Q: What surface of the target does the binder cover?

A: The target is a thioredoxin domain-containing protein from Bacteroidota. The binder, a nanobody, covers several loops and adjoining helical stretches, where hydrophobic side chains lie among aspartates and exposed backbone. All structures and changes in binding discussed here are computed predictions, not laboratory measurements.

Q: The target sequence is: MNIKLVNFEQLKPAYINNDDVLYVVNFWATWCGPCVKELPHFMEVYEEFKSNKKFKMILVSLDDSDNLETAVKSFIVRMNLKGEIYLLDDIKKMNEWIPAVNKDWSGSIPATLVIKNGQTLSFDSRELSKNELIERIEKYL

The starting nanobody is: DVQLQESGGGLVQAGGSLRLSCAASGSSISNLNPGWWRQAPGKEREFVARIFFGRAQLLADSVKGRFTISIDSAENTLALQMNRLKPEDTAVYYCFAEGTDDYWGQGTQVTVSS

Predicted starting complex, target first:
């Protein structure tokens, strides 16, 4: 199981790159019911696109880091989560990094950022269907 | 199941203050990342303030320096202290909590007269 505990400055290089790769960044937590509903769709899309060198999926947990070795790792196994997985633990700077992810974001999850070459292509602070996710990927890939 | 009830709205002159309260039942409010949203007539609902993990605060730019958000764990309530109120703060204010689902209160009207 490959999950990294990061602050926001450590997270940014995971998806802010000038490499012409389409990054799909999903913010979730183990306690988030709508996240649980959408993540299987994200994993289906990951399996479909993972061999494309211009596509990358980044999963970012907003769980309390005290739960990393328990609830978070257990959830990753149970949901068969794949891709690059991070736990973002930067509670003290939430008023800085939440707007830095997207200007008007309230921090509500699930949220999905689609980004290429450091430029935000779409941001959704809601549950996405499989078709909605594919539509965003195909539009910009 | 979580239930949220707002109180403390009313009419106030510009420059004045109000304190909104949101009582939670069904769960501890500090575990729900609670906050406040508002909706002005003819506008979409907009974010005002939240507390994450019972301690980390996020405020919308339009209210920073004027509004303060806090939790009273003993009373299981969320508060919004609103100072130096402006007519553009006129709206229905909604308490929000994020648990297994999203929970909303019924709203309380705040009207700021010039």
């Amino acid at each position: 199981m490959n999950i990294k505990l990061v602050n926001f400055e450590q997270l940014k290089p995971a998806y802010i790159n000038n490499d012409d790769v389409l990054y799909v960044v999903n913010f979730w937590a183990t306690w988030c019911g709508p996240c649980v509903k959408e993540l299987p769709h994200f994993m289906e899309v990951y399996e479909e696109f993972k061999s494309n060198k211009k596509f990358k999926m980044i999963l970012v947990s907003l769980d309390d880091s005290d739960n990393l070795e328990t609830a978070v790792k257990s959830f990753i196994v149970r949901m068969n989560l794949k891709g690059e997985i991070y736990l973002l633990d930067d509670i003290k700077k939430m008023n800085e990094w939440i707007p830095a992810v997207n200007k008007d974001w309230s921090g509500s999850i699930p949220a999905t950022l689609v980004i290429k070459n450091g430029q935000t292509l779409s941001f959704d602070s809601r549950e996405l269907s499989k078709n909605e996710l594919i539509e965003r990927i195909e539009k910009y890939l | 199941d979580v239930q949220l009830q707002e109180s403390g709205g009313g009419l106030v002159q510009a420059g004045g203050s109000l304190r909104l309260s949101c009582a939670a039942s069904g769960s501890s409010i500090s575990n729900l990342n609670p906050g406040w949203w508002r909706q002005a007539p003819g506008k979409e609902r907009e974010f005002v303030a939240r507390i994450f993990f019972g301690r980390a605060q996020l405020l919308a730019d339009s209210v920073k320096g004027r509004f303060t958000i806090s939790i009273d764990s003993a009373e299981n309530t969320l508060a919004l202290q609103m100072n130096r109120l402006k007519p553009e703060d006129t709206a229905v204010y909604y308490c929000f909590a994020e648990g297994t689902d999203d929970y909303w209160g019924q709203g309380t009207q705040v009207t700021v007269s010039s």

Numbering runs sequentially along each chain, not by an antibody scheme, and each step builds on the best design so far. What comes of phenylalanine in place of the binder's Asn33 and leucine in place of Thr100?

A: Asn33, in CDR1, grazes target Trp31, and Thr100, in CDR3, shares a backbone hydrogen bond with target Gly33. Predicted affinity decreases. No reliable pose emerges to show why, and the starting design stays.

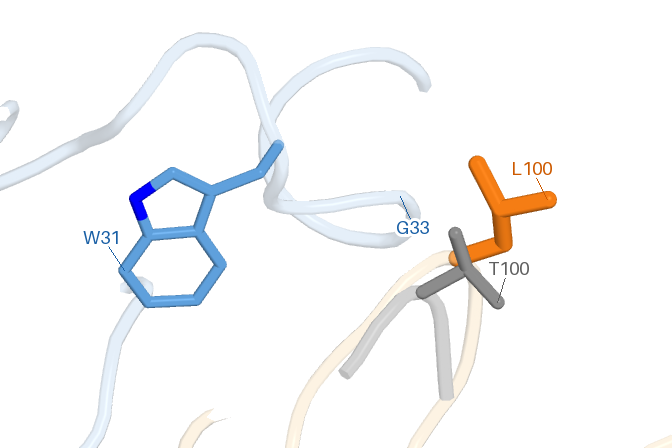
Leucine in place of Thr100 near target Trp31 and Gly33, with the old side chain gray, the new one orange and target residues blue. Here and below, any dashes link polar atoms that lie close in one sampled model; the description keeps to bonds found in a majority of the models.

Q: And tyrosine in place of Asn33, with phenylalanine in place of Leu58?

A: Asn33 lies at the edge of target Trp31, while Leu58, in CDR2, rests against target Asn95, Ile98, Pro99 and Ser106. Predicted affinity increases, and both substitutions are kept. Tyr33 settles against Trp31, Phe58 retains leucine's partners, and binder Gly99 gains a backbone hydrogen bond to target Gly33. Broader aromatic contact may help, though neither ring can be credited separately.

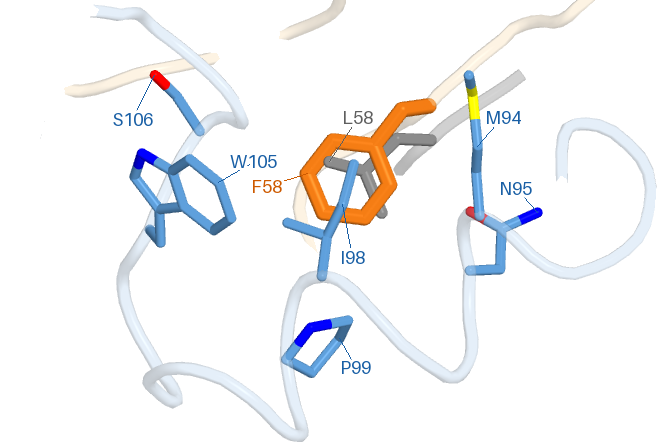
Phenylalanine in place of Leu58, beside target Asn95, Ile98, Pro99 and Ser106.

Q: What about leucine in place of Phe58 and tyrosine in place of Gly99?

A: Phe58 covers the patch around target Ile98, and Gly99 bonds to target Gly33. The variant ranks worse and is dropped. Its placement is uncertain, so either lost packing or crowding in CDR3 could be responsible.

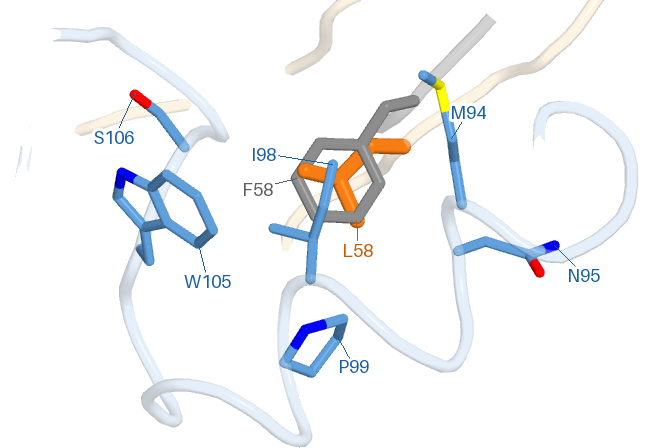
Leucine in place of Phe58, beside target Asn95, Ile98, Pro99 and Ser106.

Q: How about valine in place of Gly99 and tryptophan in place of Thr100?

A: Gly99 holds that backbone bond, while Thr100 now only brushes target Trp31, Gly33 and Pro34. The pair is predicted to be deleterious. Trp100 reaches target Gly33 and Val36, and binder Glu98 gains a hydrogen bond to target Ser108, but Val99 loses the backbone bond, which may outweigh those gains.

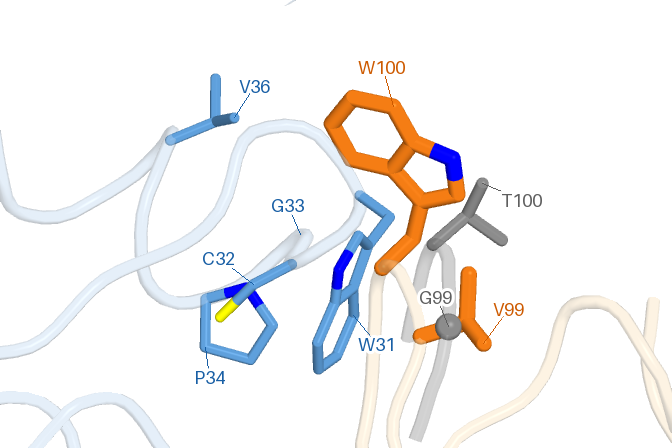
Tryptophan in place of Thr100 and valine in place of Gly99, near target Trp31, Gly33, Pro34 and Val36.

Q: What does arginine in place of Phe53 do?

A: Phe53, in CDR2, lies against target Asp63, Asp64, Ile91 and Met94. The substitution is predicted to be neutral and is not kept. Arginine hydrogen-bonds to the backbone of target Leu62 and Asp63 and forms a salt bridge with Asp89, while binder Glu98 again bonds to target Ser108. The cost of stripping water from these groups may cancel the benefit.

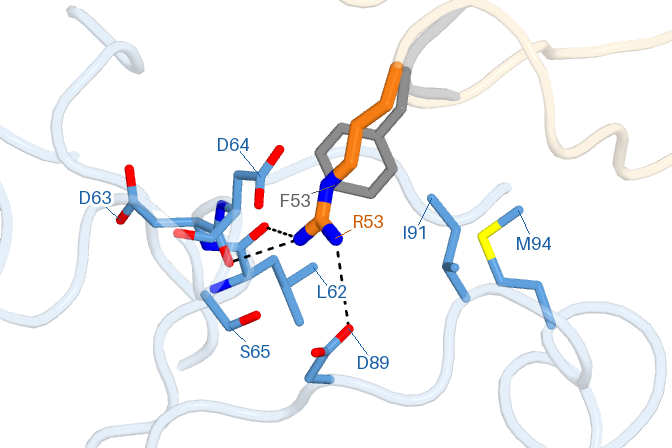
Arginine in place of Phe53, among target Leu62, Asp63, Asp64, Asp89 and Ile91.

Q: And histidine in place of Arg50?

A: Arg50, in CDR2, hydrogen-bonds to target Ser108. Predicted affinity decreases sharply. There is no dependable pose, but histidine is shorter and usually uncharged, so it plausibly cannot supply the same interaction.

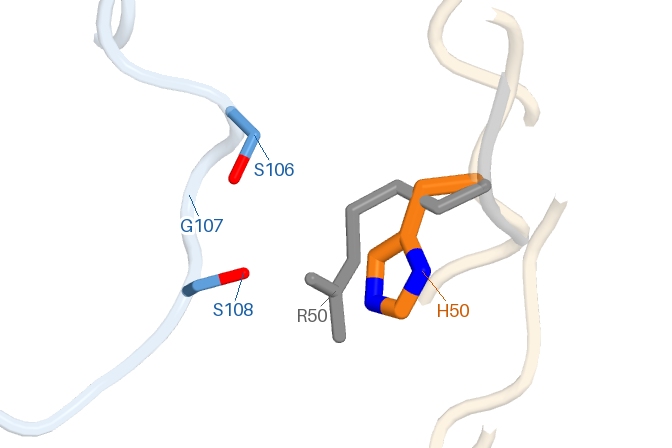
Histidine in place of Arg50, overlaid on the earlier design's pose beside target Ser106, Gly107 and Ser108.

Q: What happens with glutamine in place of Glu98?

A: Glu98, in CDR3, contacts target Ser108 and hydrogen-bonds to the backbone of Ile109. This ranks far better and becomes the best design so far. Glutamine keeps both contacts, and binder Arg50 now also presses against Ser108. So small a shift hardly explains the gain; perhaps a neutral amide, able to donate as well as accept hydrogen bonds, is easier to bury against backbone than a carboxylate.

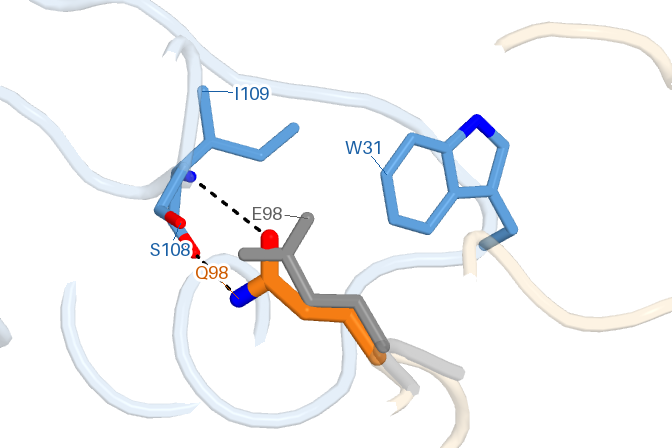
Glutamine in place of Glu98, near target Trp31, Ser108 and Ile109.

Q: What about methionine in place of Phe53 and alanine in place of Gly99?

A: Phe53 touches target Asp63, Asp64 and Ile91, and Gly99 bonds to target Gly33. Together the substitutions are predicted to be strongly deleterious. The binder cannot be placed reliably. Glycine may permit a backbone shape that alanine resists, but methionine could also contribute.

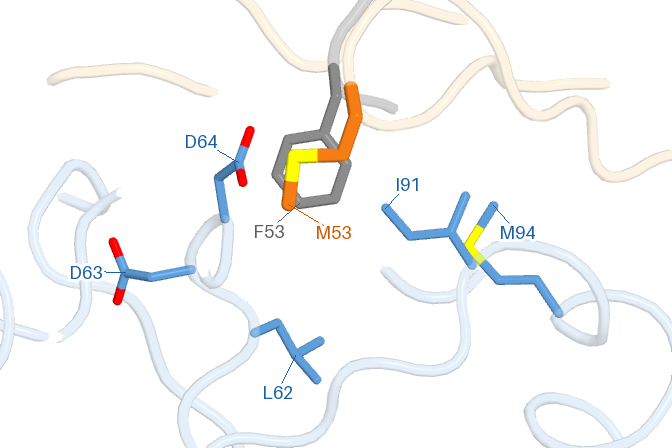
Methionine in place of Phe53, near target Asp63, Asp64 and Ile91.

Q: And arginine in place of Phe53, with serine in place of Thr100?

A: Phe53 has those same partners, and Thr100 skims target Trp31, Gly33 and Pro34. Predicted affinity increases, and both are carried forward. Arg53 bonds to the backbone of target Leu62 and Asp63, leans on Ile91, and forms salt bridges with Asp64 and Asp89. Ser100 stays peripheral, and binder Arg50 loses its extra packing on target Ser108. Charge pairing probably helps, but arginine alone is neutral in the earlier step, so Ser100 or the presence of Gln98 may matter.

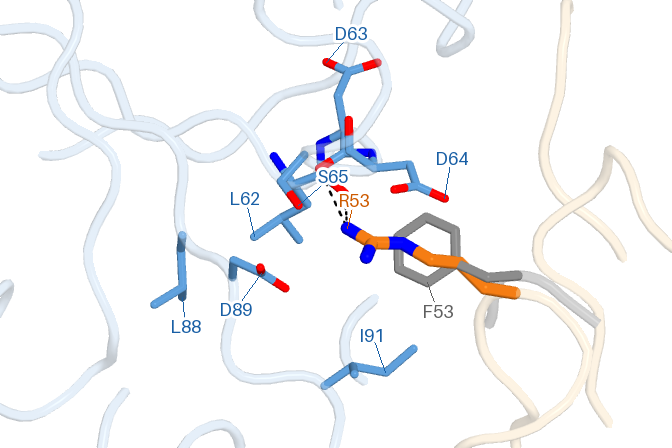
Arginine in place of Phe53, among target Leu62, Asp63, Asp64, Asp89 and Ile91.

Q: What follows from tryptophan in place of Arg50 and glutamine in place of Phe52?

A: Arg50 bonds to target Ser108, and its CDR2 neighbour Phe52 nestles among target Leu62, Ile91 and Met94. The design ranks far worse, with no trustworthy pose. Losing arginine's bond and putting a polar amide on a hydrophobic patch are both plausible causes.

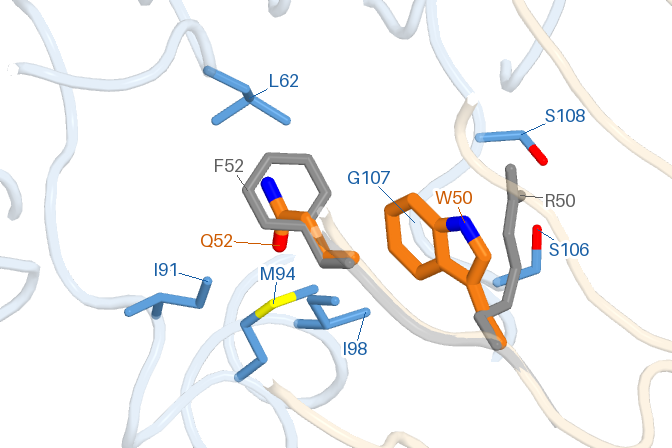
Glutamine in place of Phe52 and tryptophan in place of Arg50, overlaid on the earlier design's pose near target Leu62, Ile91, Met94 and Ser108.

Q: How does proline in place of Arg55 fare?

A: Arg55, in CDR2, leans on target Ile91. Predicted affinity is essentially unchanged, and arginine stays. Proline makes no consistent target contact, suggesting that this one contributes little.

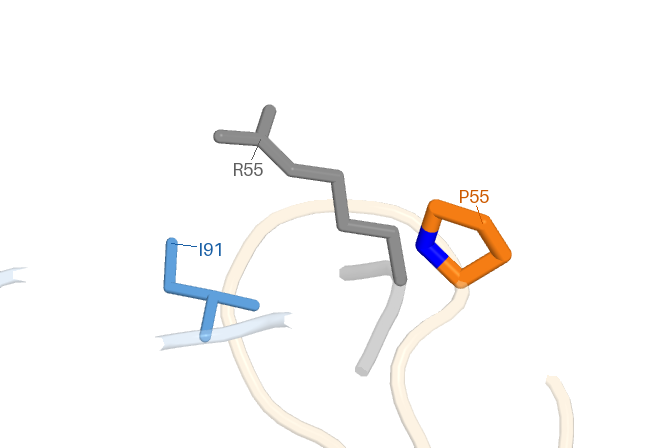
Proline in place of Arg55, near target Ile91.

Q: And tyrosine in place of Asp102?

A: Asp102, in CDR3, only just reaches target Pro34. A large decrease in affinity is predicted. Tyrosine sits against Pro34 and hydrogen-bonds to the backbone of target Ile109, so the contacts do not explain the loss.

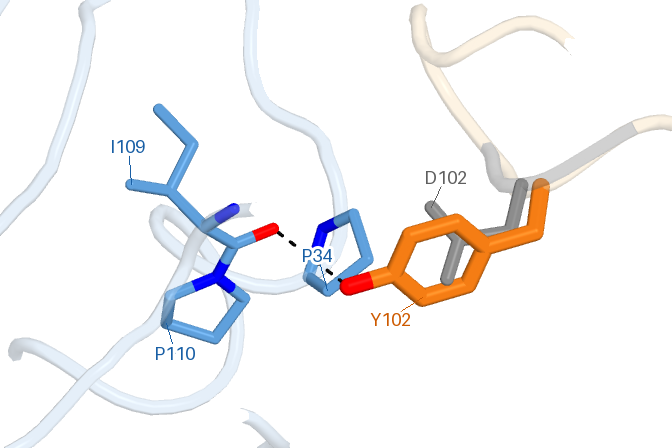
Tyrosine in place of Asp102, near target Pro34, Ile109 and Pro110.

Q: What about leucine in place of Arg50 and isoleucine in place of Phe58?

A: Arg50 bonds to target Ser108, and Phe58 covers target Asn95, Ile98, Pro99 and Ser106. This pair ranks far worse. Its pose is unresolved, but leucine's side chain cannot hydrogen-bond, and isoleucine may cover the helical patch less fully.

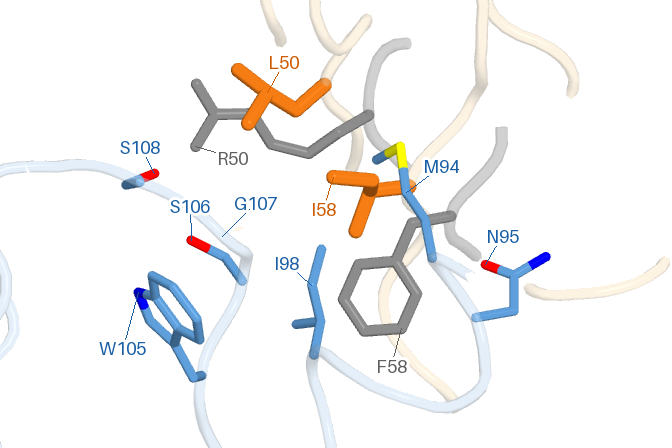
Isoleucine in place of Phe58 and leucine in place of Arg50, near target Asn95, Ile98, Ser106 and Ser108.

Q: What does glycine in place of Ala56 do?

A: Ala56, in CDR2, rests on target Ile91. The variant ranks about the same, and alanine stays. Glycine merely grazes target Ile91 and Met94, so the methyl group seems dispensable.

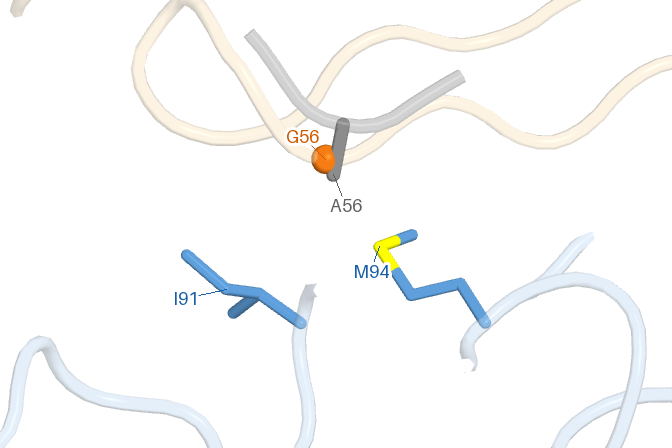
Glycine in place of Ala56, near target Ile91 and Met94.

Q: And methionine in place of Phe52, with tryptophan in place of Asp102?

A: Phe52 contacts target Leu62, Ile91 and Met94, while Asp102 brushes target Pro34. Predicted affinity decreases steeply. No convincing pose emerges, and the cost could come from removing one ring or adding the other.

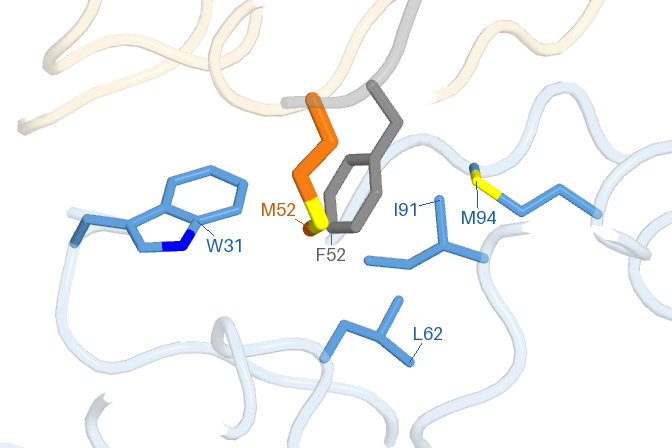
Methionine in place of Phe52, near target Trp31, Leu62, Ile91 and Met94.

Q: How about serine in place of Tyr33 and phenylalanine in place of Gly99?

A: Tyr33 now lies against target Trp31 and Gly107, hydrogen-bonding to the latter's backbone, and Gly99 bonds to target Gly33. The combination is predicted to be highly deleterious. Ser33 has no lasting target contact and Phe99 only skims target Trp31, Cys32 and Gly33, although binder Phe52 gains contact with target Ile98. The lost packing and hydrogen bonds probably outweigh that addition.

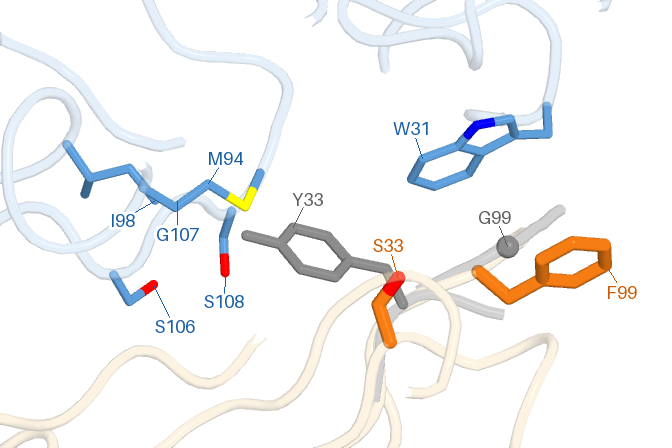
Serine in place of Tyr33 and phenylalanine in place of Gly99, with target Trp31, Ile98 and Gly107.

Q: What happens with tryptophan in place of Asp102 by itself?

A: Asp102 has just its glancing contact with target Pro34. The variant ranks far worse and cannot be positioned with confidence. Taken with tyrosine, this suggests that the position tolerates large rings poorly or needs aspartate for a reason the contacts do not show.

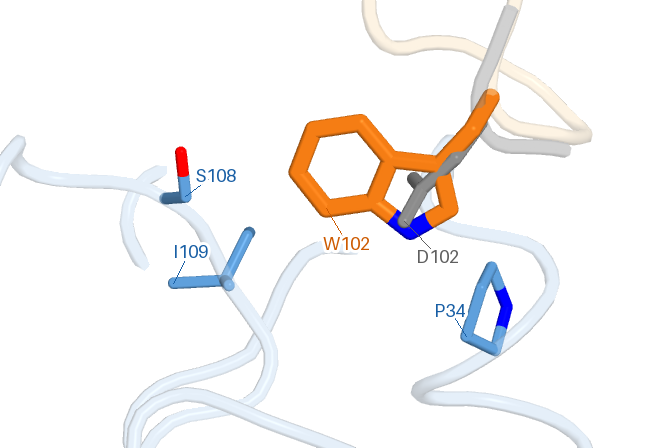
Tryptophan in place of Asp102, near target Pro34, Ser108 and Ile109.

Q: Which design is best overall?

A: The one carrying Tyr33, Arg53, Phe58, Gln98 and Ser100. It ranks far better than the start, and its interface is predicted with confidence. Its sequence is: DVQLQESGGGLVQAGGSLRLSCAASGSSISNLYPGWWRQAPGKEREFVARIFRGRAQFLADSVKGRFTISIDSAENTLALQMNRLKPEDTAVYYCFAQGSDDYWGQGTQVTVSS

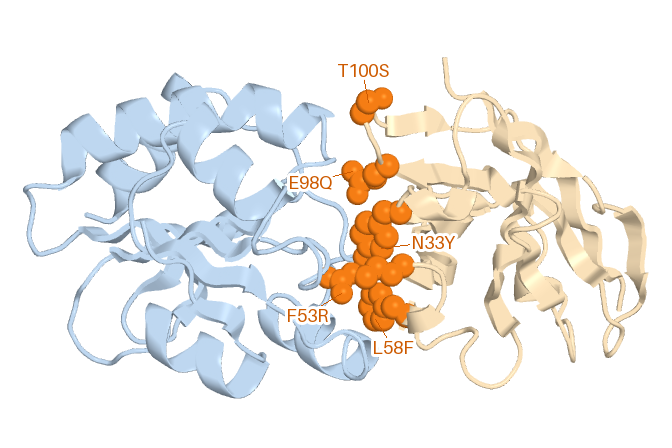
The whole final complex, with the target pale blue, the binder pale orange and side chains that differ from the start as orange spheres.

Q: What does this target want from a binder?

A: The predictions favor aromatic rings on its hydrophobic patches: binder Tyr33 on target Trp31, Phe52 on target Leu62, Ile91 and Met94, and Phe58 around target Ile98, though none is varied alone. Framework Trp37 and Phe47 sit against target Ser106.

The clearest polar preferences are neutral Gln98 against the backbone of target Ile109 and long, hydrogen-bonding Arg50 at target Ser108. Alongside Gln98 and Ser100, positively charged Arg53 suits target Asp64 and Asp89. Binder positions 55 and 56 appear tolerant.

The predictions argue against replacing binder Arg50, restoring the acid at 98 or putting large rings at 102. They also favor keeping Gly99 against target Gly33, since every variant replacing it ranks worse, although each carries a second substitution.